# Side-chain changes in a minibinder against a cyanobacterial glycosyl transferase family 28 protein

The target is a glycosyl transferase family 28 C-terminal domain-containing protein from Cyanophyceae.

Target sequence: MITVTLGTIPFAFNRAIDWLERLLSAGVISESVFVQHGTTDVSILAKYSFVTTTPIVETSFLMKTIGESRLIVSHAGQGLTRGLAAQGACFILVPRLSRYNEHIDDHQLWFARGVEKLGITHCTSLDNFEQAVKCPPPSFKGQIFDEPRLAEHLMQIYPR

Starting binder sequence: GRFRSDFRLFREPIGLVYLPPRVVRAFQRRGLTPEDIARMVRRDLRRQGFDQVYVEYEDGEISVLARRN

Structure prediction before any mutation:
Amino acid sequence: MITVTLGTIPFAFNRAIDWLERLLSAGVISESVFVQHGTTDVSILAKYSFVTTTPIVETSFLMKTIGESRLIVSHAGQGLTRGLAAQGACFILVPRLSRYNEHIDDHQLWFARGVEKLGITHCTSLDNFEQAVKCPPPSFKGQIFDEPRLAEHLMQIYPR
Amino acid sequence: GRFRSDFRLFREPIGLVYLPPRVVRAFQRRGLTPEDIARMVRRDLRRQGFDQVYVEYEDGEISVLARRN
């Protein structure tokens, strides 16, 4: 099973759904797909009986589904990427881009580029996306966010 | 904070830090919204020399990407 997760921010990520549909129509993907899509229109996927779509799920359900998946295609959300890496998932990132109105800025792109040095794969073109789905990267396990020492520091300097 | 002893950046050129839900809720009980917490974090990290700070709030936690030129 492949899981596709776009996050829950109020920006459409049509490009990711269009890319997924192209690989489905080309037969590159021929297994069960679970799509968590937030506010993004997924009606183009309705013709594929092995594709299940849901706008929002509880985080525990999403993490269980991720554990049952051979590949995760995820937007480059910082929190979800932290969870994927902590779980040791096989995943690729598709960063949202501001020029397509997929987010207010390009911080997902900067995040994806920053974690690339750790061995985390991201895709910014359909060709790269297709190749990464055909030949997925190895699973990545790691703590990519610092433990919450900043949390302890802020609690000390802002006591009330 | 004038210190960076409680904050460790081990991945250059970026710093990745998160505030777990329990910490976020503690600030919210003090009347801070997620945006208030984000402004507080940005101010502290910029004072420490991080030029670009991106804060996400999702699933009750705050994650932070900090970059230095």

Every structure and binding verdict here is a computed prediction, not a measurement.

## 1. p.Leu16Glu

Binder Leu16, on the first strand, lies against target Phe111, Ile144 and Phe145, and its backbone hydrogen-bonds to that of target Asp146. Carrying p.Leu16Glu, the binder is predicted to bind less readily, so the starting design remains the template.

The mutant cannot be placed reliably on the target, which leaves no contacts to read. Burying a carboxylate among hydrophobic side chains is the likely cost.

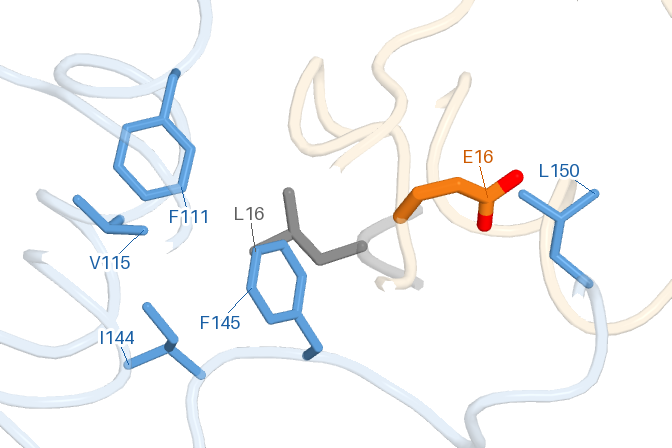
The p.Leu16Glu change, with the old side chain gray, the new one orange, and target residues including Phe111, Ile144 and Phe145 blue. In every panel, a dashed line is a polar contact in that particular model; the text goes by what most predictions agree on, which may be fewer bonds.

## 2. p.Val17Ile

Next along the strand, binder Val17 touches target Leu150. For this binder, p.Val17Ile is predicted to be binding-neutral, and the template stays.

Isoleucine meets the same leucine, with small rearrangements elsewhere. Its extra carbon apparently finds nothing useful to cover.

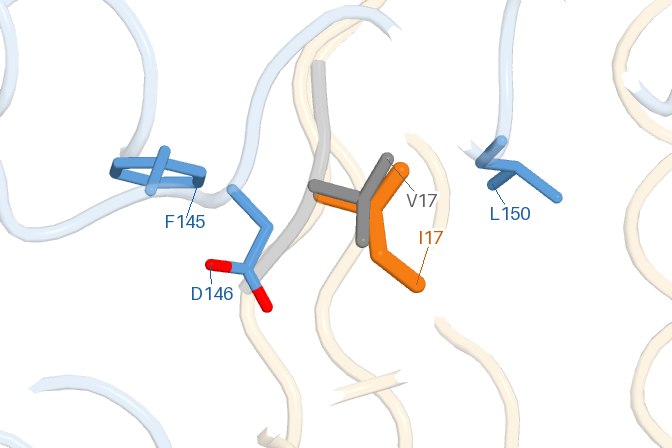
The p.Val17Ile change beside target Phe145, Asp146 and Leu150.

## 3. p.Phe7Gln

Binder Phe7 reaches target Leu150 from a loop. The p.Phe7Gln mutant is expected to bind about as the template does, and is not kept.

Glutamine finds no lasting partner, while binder Asp6 and Phe10 let go of target Arg149 and Asp146, respectively. These loop contacts seem to contribute little in this template.

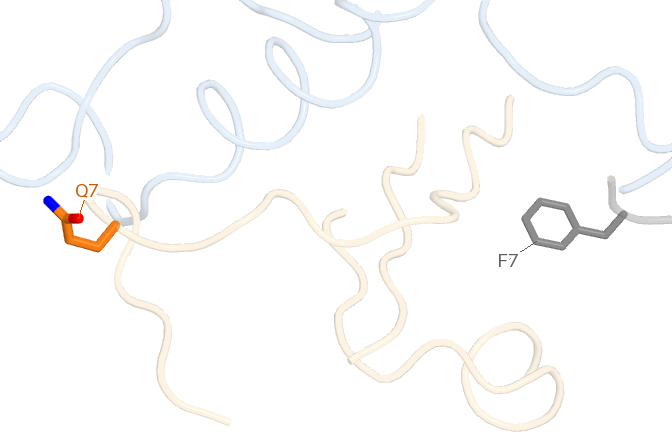
The p.Phe7Gln change, with the old binder laid onto the new pose and no target residue near enough to draw.

## 4. p.Leu16His and p.Arg67Ser

Binder Leu16 sits in the target's Phe111, Ile144 and Phe145 patch, and binder Arg67, on the third strand, leans on target Trp110. With p.Leu16His and p.Arg67Ser, the binder is predicted to engage the target less readily. Neither change is retained.

No trustworthy binding geometry emerges. A polar imidazole probably suits the patch poorly, as glutamate seems to, but shortening Arg67 could also contribute.

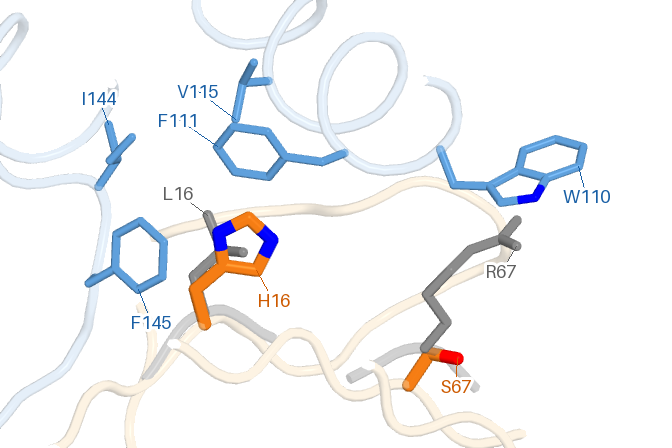
The p.Leu16His and p.Arg67Ser changes with target Trp110, Phe111, Ile144 and Phe145.

## 5. p.Tyr54Met and p.Glu61Ala

Binder Tyr54, on the second strand, rests against target His107 and Trp110. Binder Glu61, on the third, forms a salt bridge with target Arg82. Together, p.Tyr54Met and p.Glu61Ala hinder predicted binding, and the template stands.

Methionine keeps the tyrosine's partners, but alanine gives up the salt bridge, and the backbone of binder Ser63 loses its hydrogen bond to target Gln78. The missing charge pair is a plausible cause, although the two changes cannot be separated.

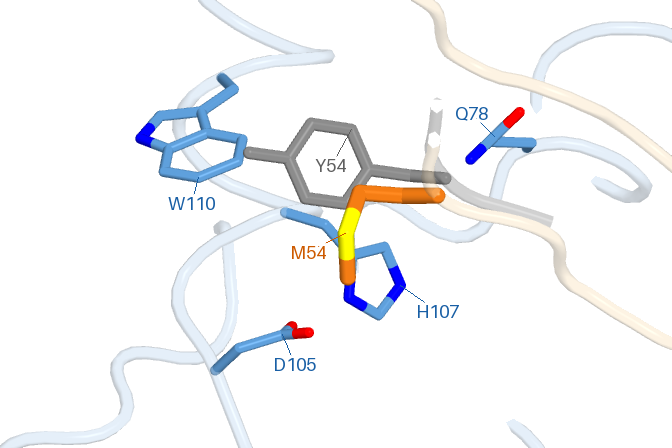
The p.Tyr54Met change near target Gln78, Asp105, His107 and Trp110.

## 6. p.Ser63Thr

Binder Ser63, on the third strand, hydrogen-bonds to target Gln78 through backbone and side chain, and touches target Phe145. The p.Ser63Thr mutant is expected to bind more avidly than the template, and replaces it.

Threonine preserves those interactions and also packs against Gln78. Nearby, binder Glu56 trades its hydrogen bond to target His107 for one to the backbone of target Gly79. A beta-branched residue may steady the strand while still offering a hydroxyl.

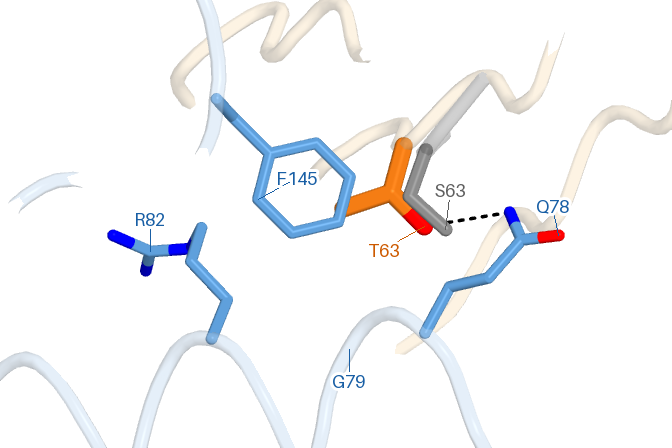
The p.Ser63Thr change among target Gln78, Gly79, Arg82 and Phe145.

## 7. p.Arg30Ala and p.Thr63Ser

Binder Arg30, on the first helix, lies against target Tyr158 and hydrogen-bonds to its backbone, while binder Thr63 engages target Gln78 and Phe145. Given p.Arg30Ala and p.Thr63Ser, the binder is computed to bind less readily, so both are discarded.

Ala30 only grazes target Arg160. Ser63 keeps threonine's partners, but binder Glu56 switches back from target Gly79 to His107. The reversion presumably undoes the previous gain, leaving the separate cost of removing the arginine unknown.

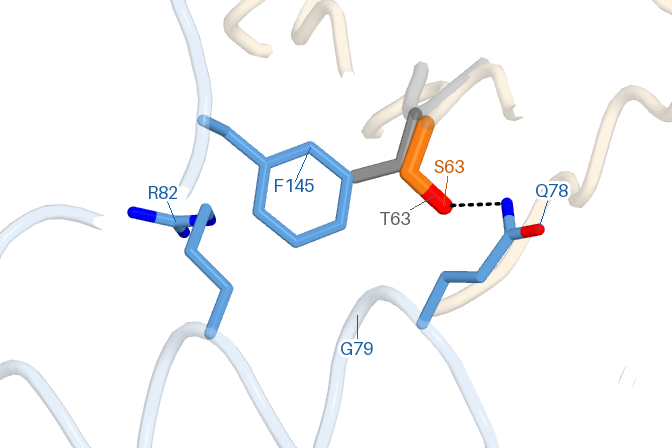
The p.Thr63Ser change among target Gln78, Gly79, Arg82 and Phe145.

## 8. p.Leu19Phe

Binder Leu19, on the first strand, meets Ala151 and Leu154 of a target helix. In the prediction, p.Leu19Phe is binding-neutral, and the template keeps leucine.

The ring retains target Ala151 and exchanges Leu154 for Leu150. The binder gains some packing nearby, but its Glu56 loses a hydrogen bond to the target Gln78 backbone. Gains and losses may simply cancel.

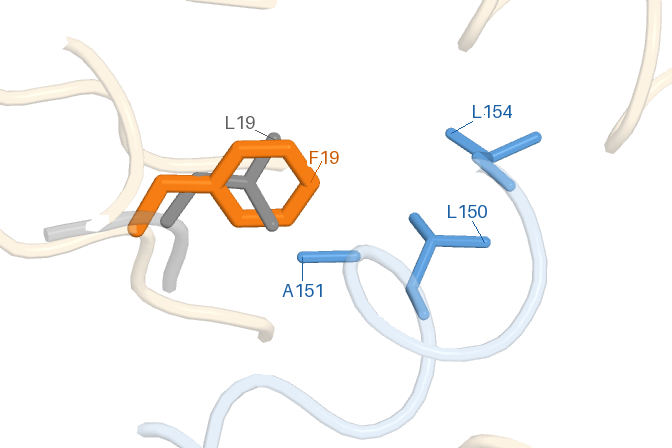
The p.Leu19Phe change beside target Leu150, Ala151 and Leu154.

## 9. p.Leu65Glu

Binder Leu65, on the third strand, contacts target His107 and Phe111. The p.Leu65Glu mutant is expected to bind less avidly than the template, and is dropped.

Glutamate still touches Phe111 and even hydrogen-bonds to its backbone, but leaves His107. That bond probably cannot repay the cost of stripping water from a charge on an aromatic surface.

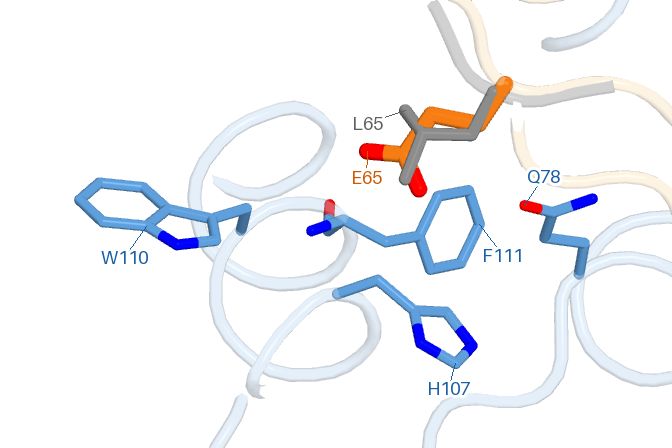
The p.Leu65Glu change with target Gln78, His107, Trp110 and Phe111.

## 10. p.Leu65Phe

The same binder leucine, against target His107 and Phe111, now becomes aromatic. Bearing p.Leu65Phe, the binder is predicted to bind more readily, and this mutant becomes the template.

The binder shifts on the target, with Phe65 contacting target Gln78, Trp110 and Phe111. Gln78 gains a hydrogen bond with the backbone of binder Tyr54 and loses the one with the side chain of binder Thr63. A broad nonpolar ring likely matches this aromatic surface better than leucine or glutamate, though the shift may matter too.

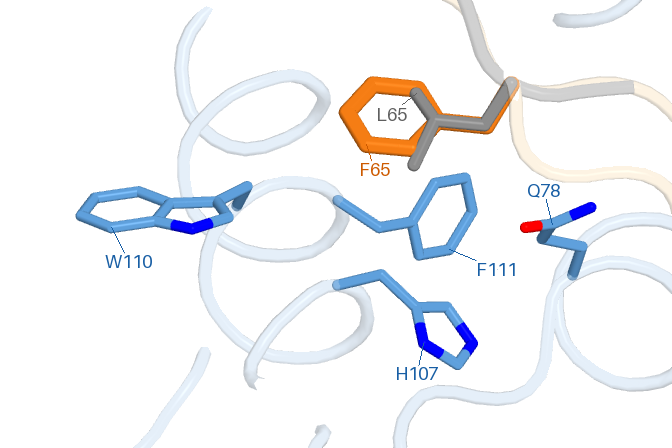
The p.Leu65Phe change with target Gln78, His107, Trp110 and Phe111.

## 11. p.Leu16Ile

Binder Leu16 still nestles against target Phe111, Ile144 and Phe145. For this binder, p.Leu16Ile severely hinders predicted binding, and the template is unchanged.

Isoleucine keeps target Phe145 and the backbone bond to target Asp146, but loses Phe111 and Ile144. Since the isomers are similarly hydrophobic, shape is the likely issue: branching closer to the backbone seems to fill this site less well.

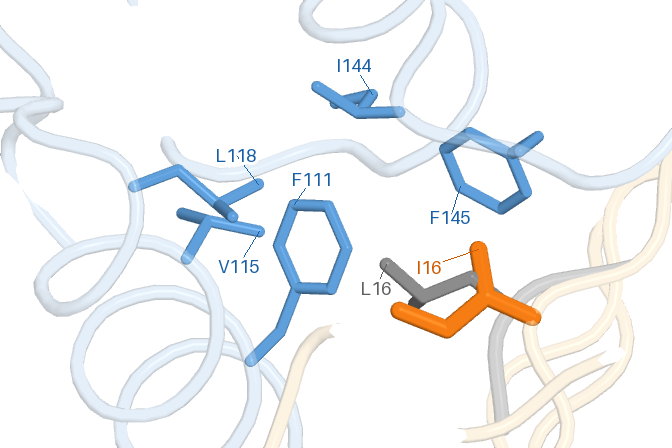
The p.Leu16Ile change with target Phe111, Val115, Leu118, Ile144 and Phe145.

## 12. p.Asp6His and p.Leu16Ile

Binder Asp6, in a loop, only brushes target Arg149, while binder Leu16 occupies its hydrophobic patch. The mutant with p.Asp6His and p.Leu16Ile is expected to bind far less avidly than the template, and is set aside.

His6 reaches target Leu150. Ile16 holds target Phe111 and Phe145 this time but again misses Ile144. Isoleucine alone produces a large drop, so it probably explains this one, and histidine does not rescue it.

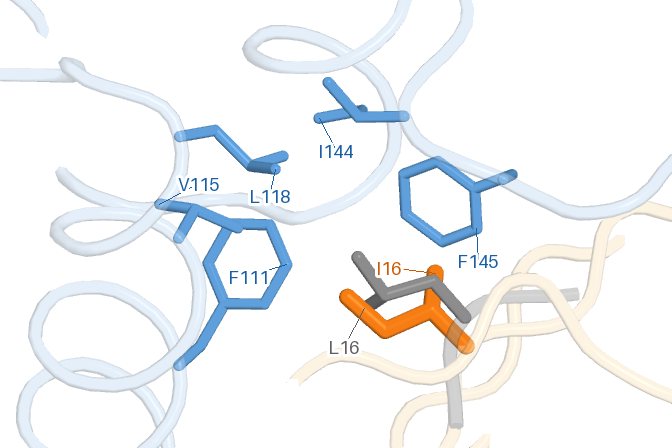
The p.Leu16Ile change in the double mutant, near target Phe111, Ile144 and Phe145.

## 13. p.Tyr54Phe

Binder Tyr54 touches target His107, and its backbone hydrogen-bonds to target Gln78. With p.Tyr54Phe, the binder is predicted to bind much as before, so the template keeps tyrosine.

Phenylalanine preserves those interactions and adds target Trp110. The hydroxyl appears dispensable, as one might expect when the hydrogen bond comes from the main chain.

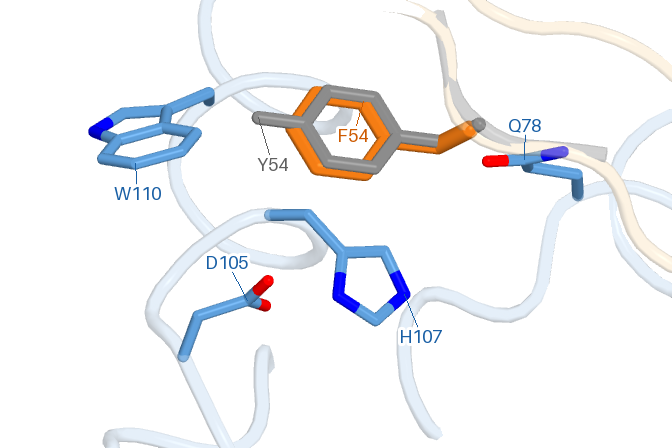
The p.Tyr54Phe change near target Gln78, Asp105, His107 and Trp110.

## 14. p.Val17Ala and p.Tyr54Phe

In this template, binder Val17 merely skims target Phe145 and Asp146, while binder Tyr54 engages target Gln78 and His107. Combining p.Val17Ala with p.Tyr54Phe helps predicted binding, and both enter the template.

Ala17 settles against target Leu150, and Phe54 again adds target Trp110. Farther away, binder Arg30 gains a hydrogen bond to the target Pro159 backbone and contact with target Arg160. Because p.Tyr54Phe alone is neutral, alanine appears to make the difference, though it may need Phe54 alongside it. A smaller side chain could let the strand seat better, consistent with the larger isoleucine offering nothing earlier.

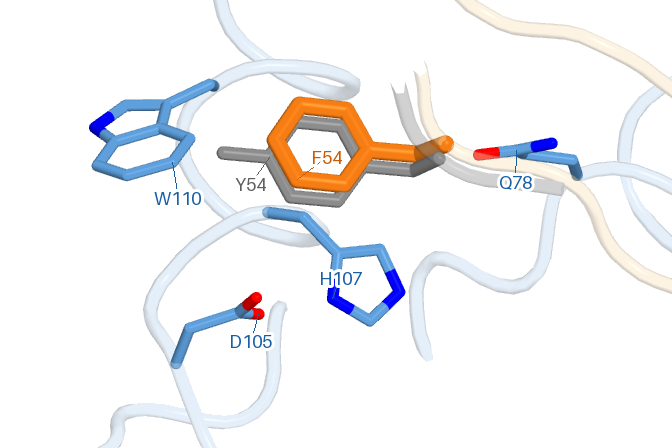
The p.Tyr54Phe change in the double mutant, near target Gln78, His107 and Trp110.

## 15. p.Phe7His and p.Met40Glu

Binder Phe7 now lies against target Leu150 and His153, and binder Met40, on the second helix, against target Leu154 and Tyr158. The mutant with p.Phe7His and p.Met40Glu is expected to bind less avidly than the template, and is not adopted.

His7 moves to target Arg149. Glu40 hydrogen-bonds to Tyr158 but leaves Leu154, and binder Arg43 loses its own bond to Tyr158. Since an earlier template tolerates glutamine at position 7, the new charge beside a nonpolar helix face is the likelier cause, but neither change is isolated.

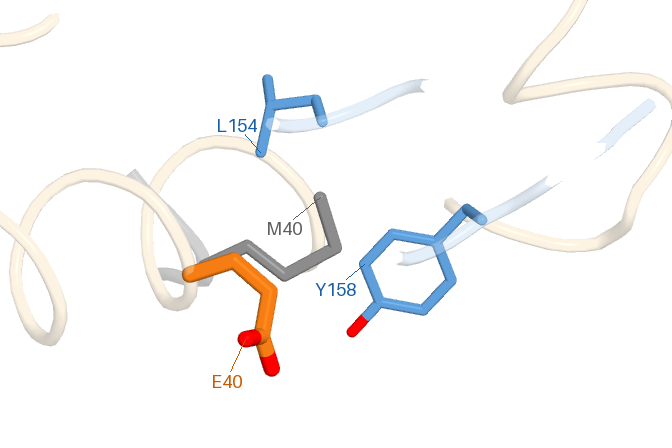
The p.Met40Glu change beside target Leu154 and Tyr158.

## 16. p.Phe10Leu and p.Leu16Ile

Binder Phe10, in a loop, rests on target Asp146, next to the patch that holds binder Leu16. Carrying p.Phe10Leu and p.Leu16Ile, the binder is predicted to bind far less readily, and the template stands.

Leu10 makes only glancing contact with target Gly114 and Leu118. Ile16 retains just target Phe145, losing even the backbone bond to Asp146, and binder Phe54 and Phe65 disengage from target Gln78. Isoleucine is again the main suspect, with the share of Leu10 unresolved.

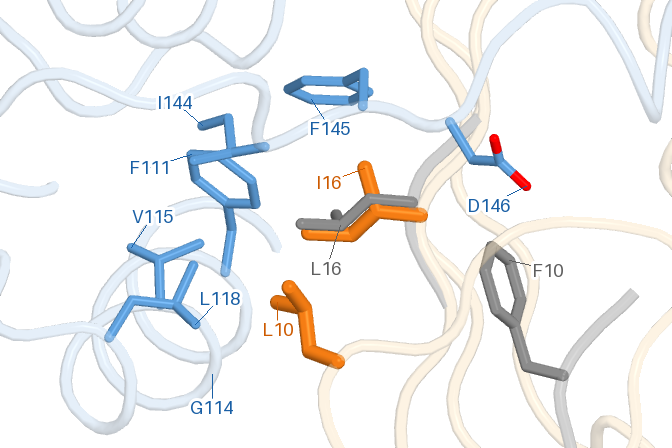
The p.Phe10Leu and p.Leu16Ile changes with target Phe111, Gly114, Leu118, Ile144, Phe145 and Asp146.

## What this target wants from a binder

The best design is mutant 14, which carries p.Val17Ala, p.Tyr54Phe, p.Ser63Thr and p.Leu65Phe. It is predicted to bind far better than the start, with a confidently modelled interface.

Final binder sequence: GRFRSDFRLFREPIGLAYLPPRVVRAFQRRGLTPEDIARMVRRDLRRQGFDQVFVEYEDGEITVFARRN

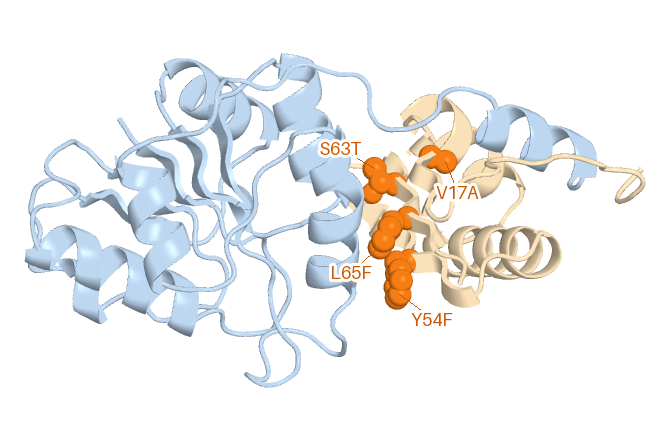
The whole final complex, with the target pale blue, the binder pale orange and the side chains that differ from the start as orange spheres.

Above all, the predictions favor leucine at binder position 16, fitted against target Phe111, Ile144 and Phe145 and paired through its backbone with target Asp146. They also favor phenylalanine at 65 against target Trp110 and Phe111, and threonine at 63 hydrogen-bonded to target Gln78. Binder position 54 accepts tyrosine or phenylalanine, and with phenylalanine there, a small alanine at 17 is preferred.

Support is less direct for binder Glu61 opposite target Arg82, Met40 on target Leu154 and Tyr158, Arg30 at the target's C-terminal backbone, and Arg67 on target Trp110. Each is replaced only in a double mutant, but all those mutants lose predicted binding, so keeping these residues is prudent. Binder positions 7 and 19 look more forgiving.

The predictions disfavor polar or charged side chains on the hydrophobic patches, even where they gain a hydrogen bond. They most strongly disfavor isoleucine at binder position 16, where the target appears to need leucine's shape as well as its hydrophobicity.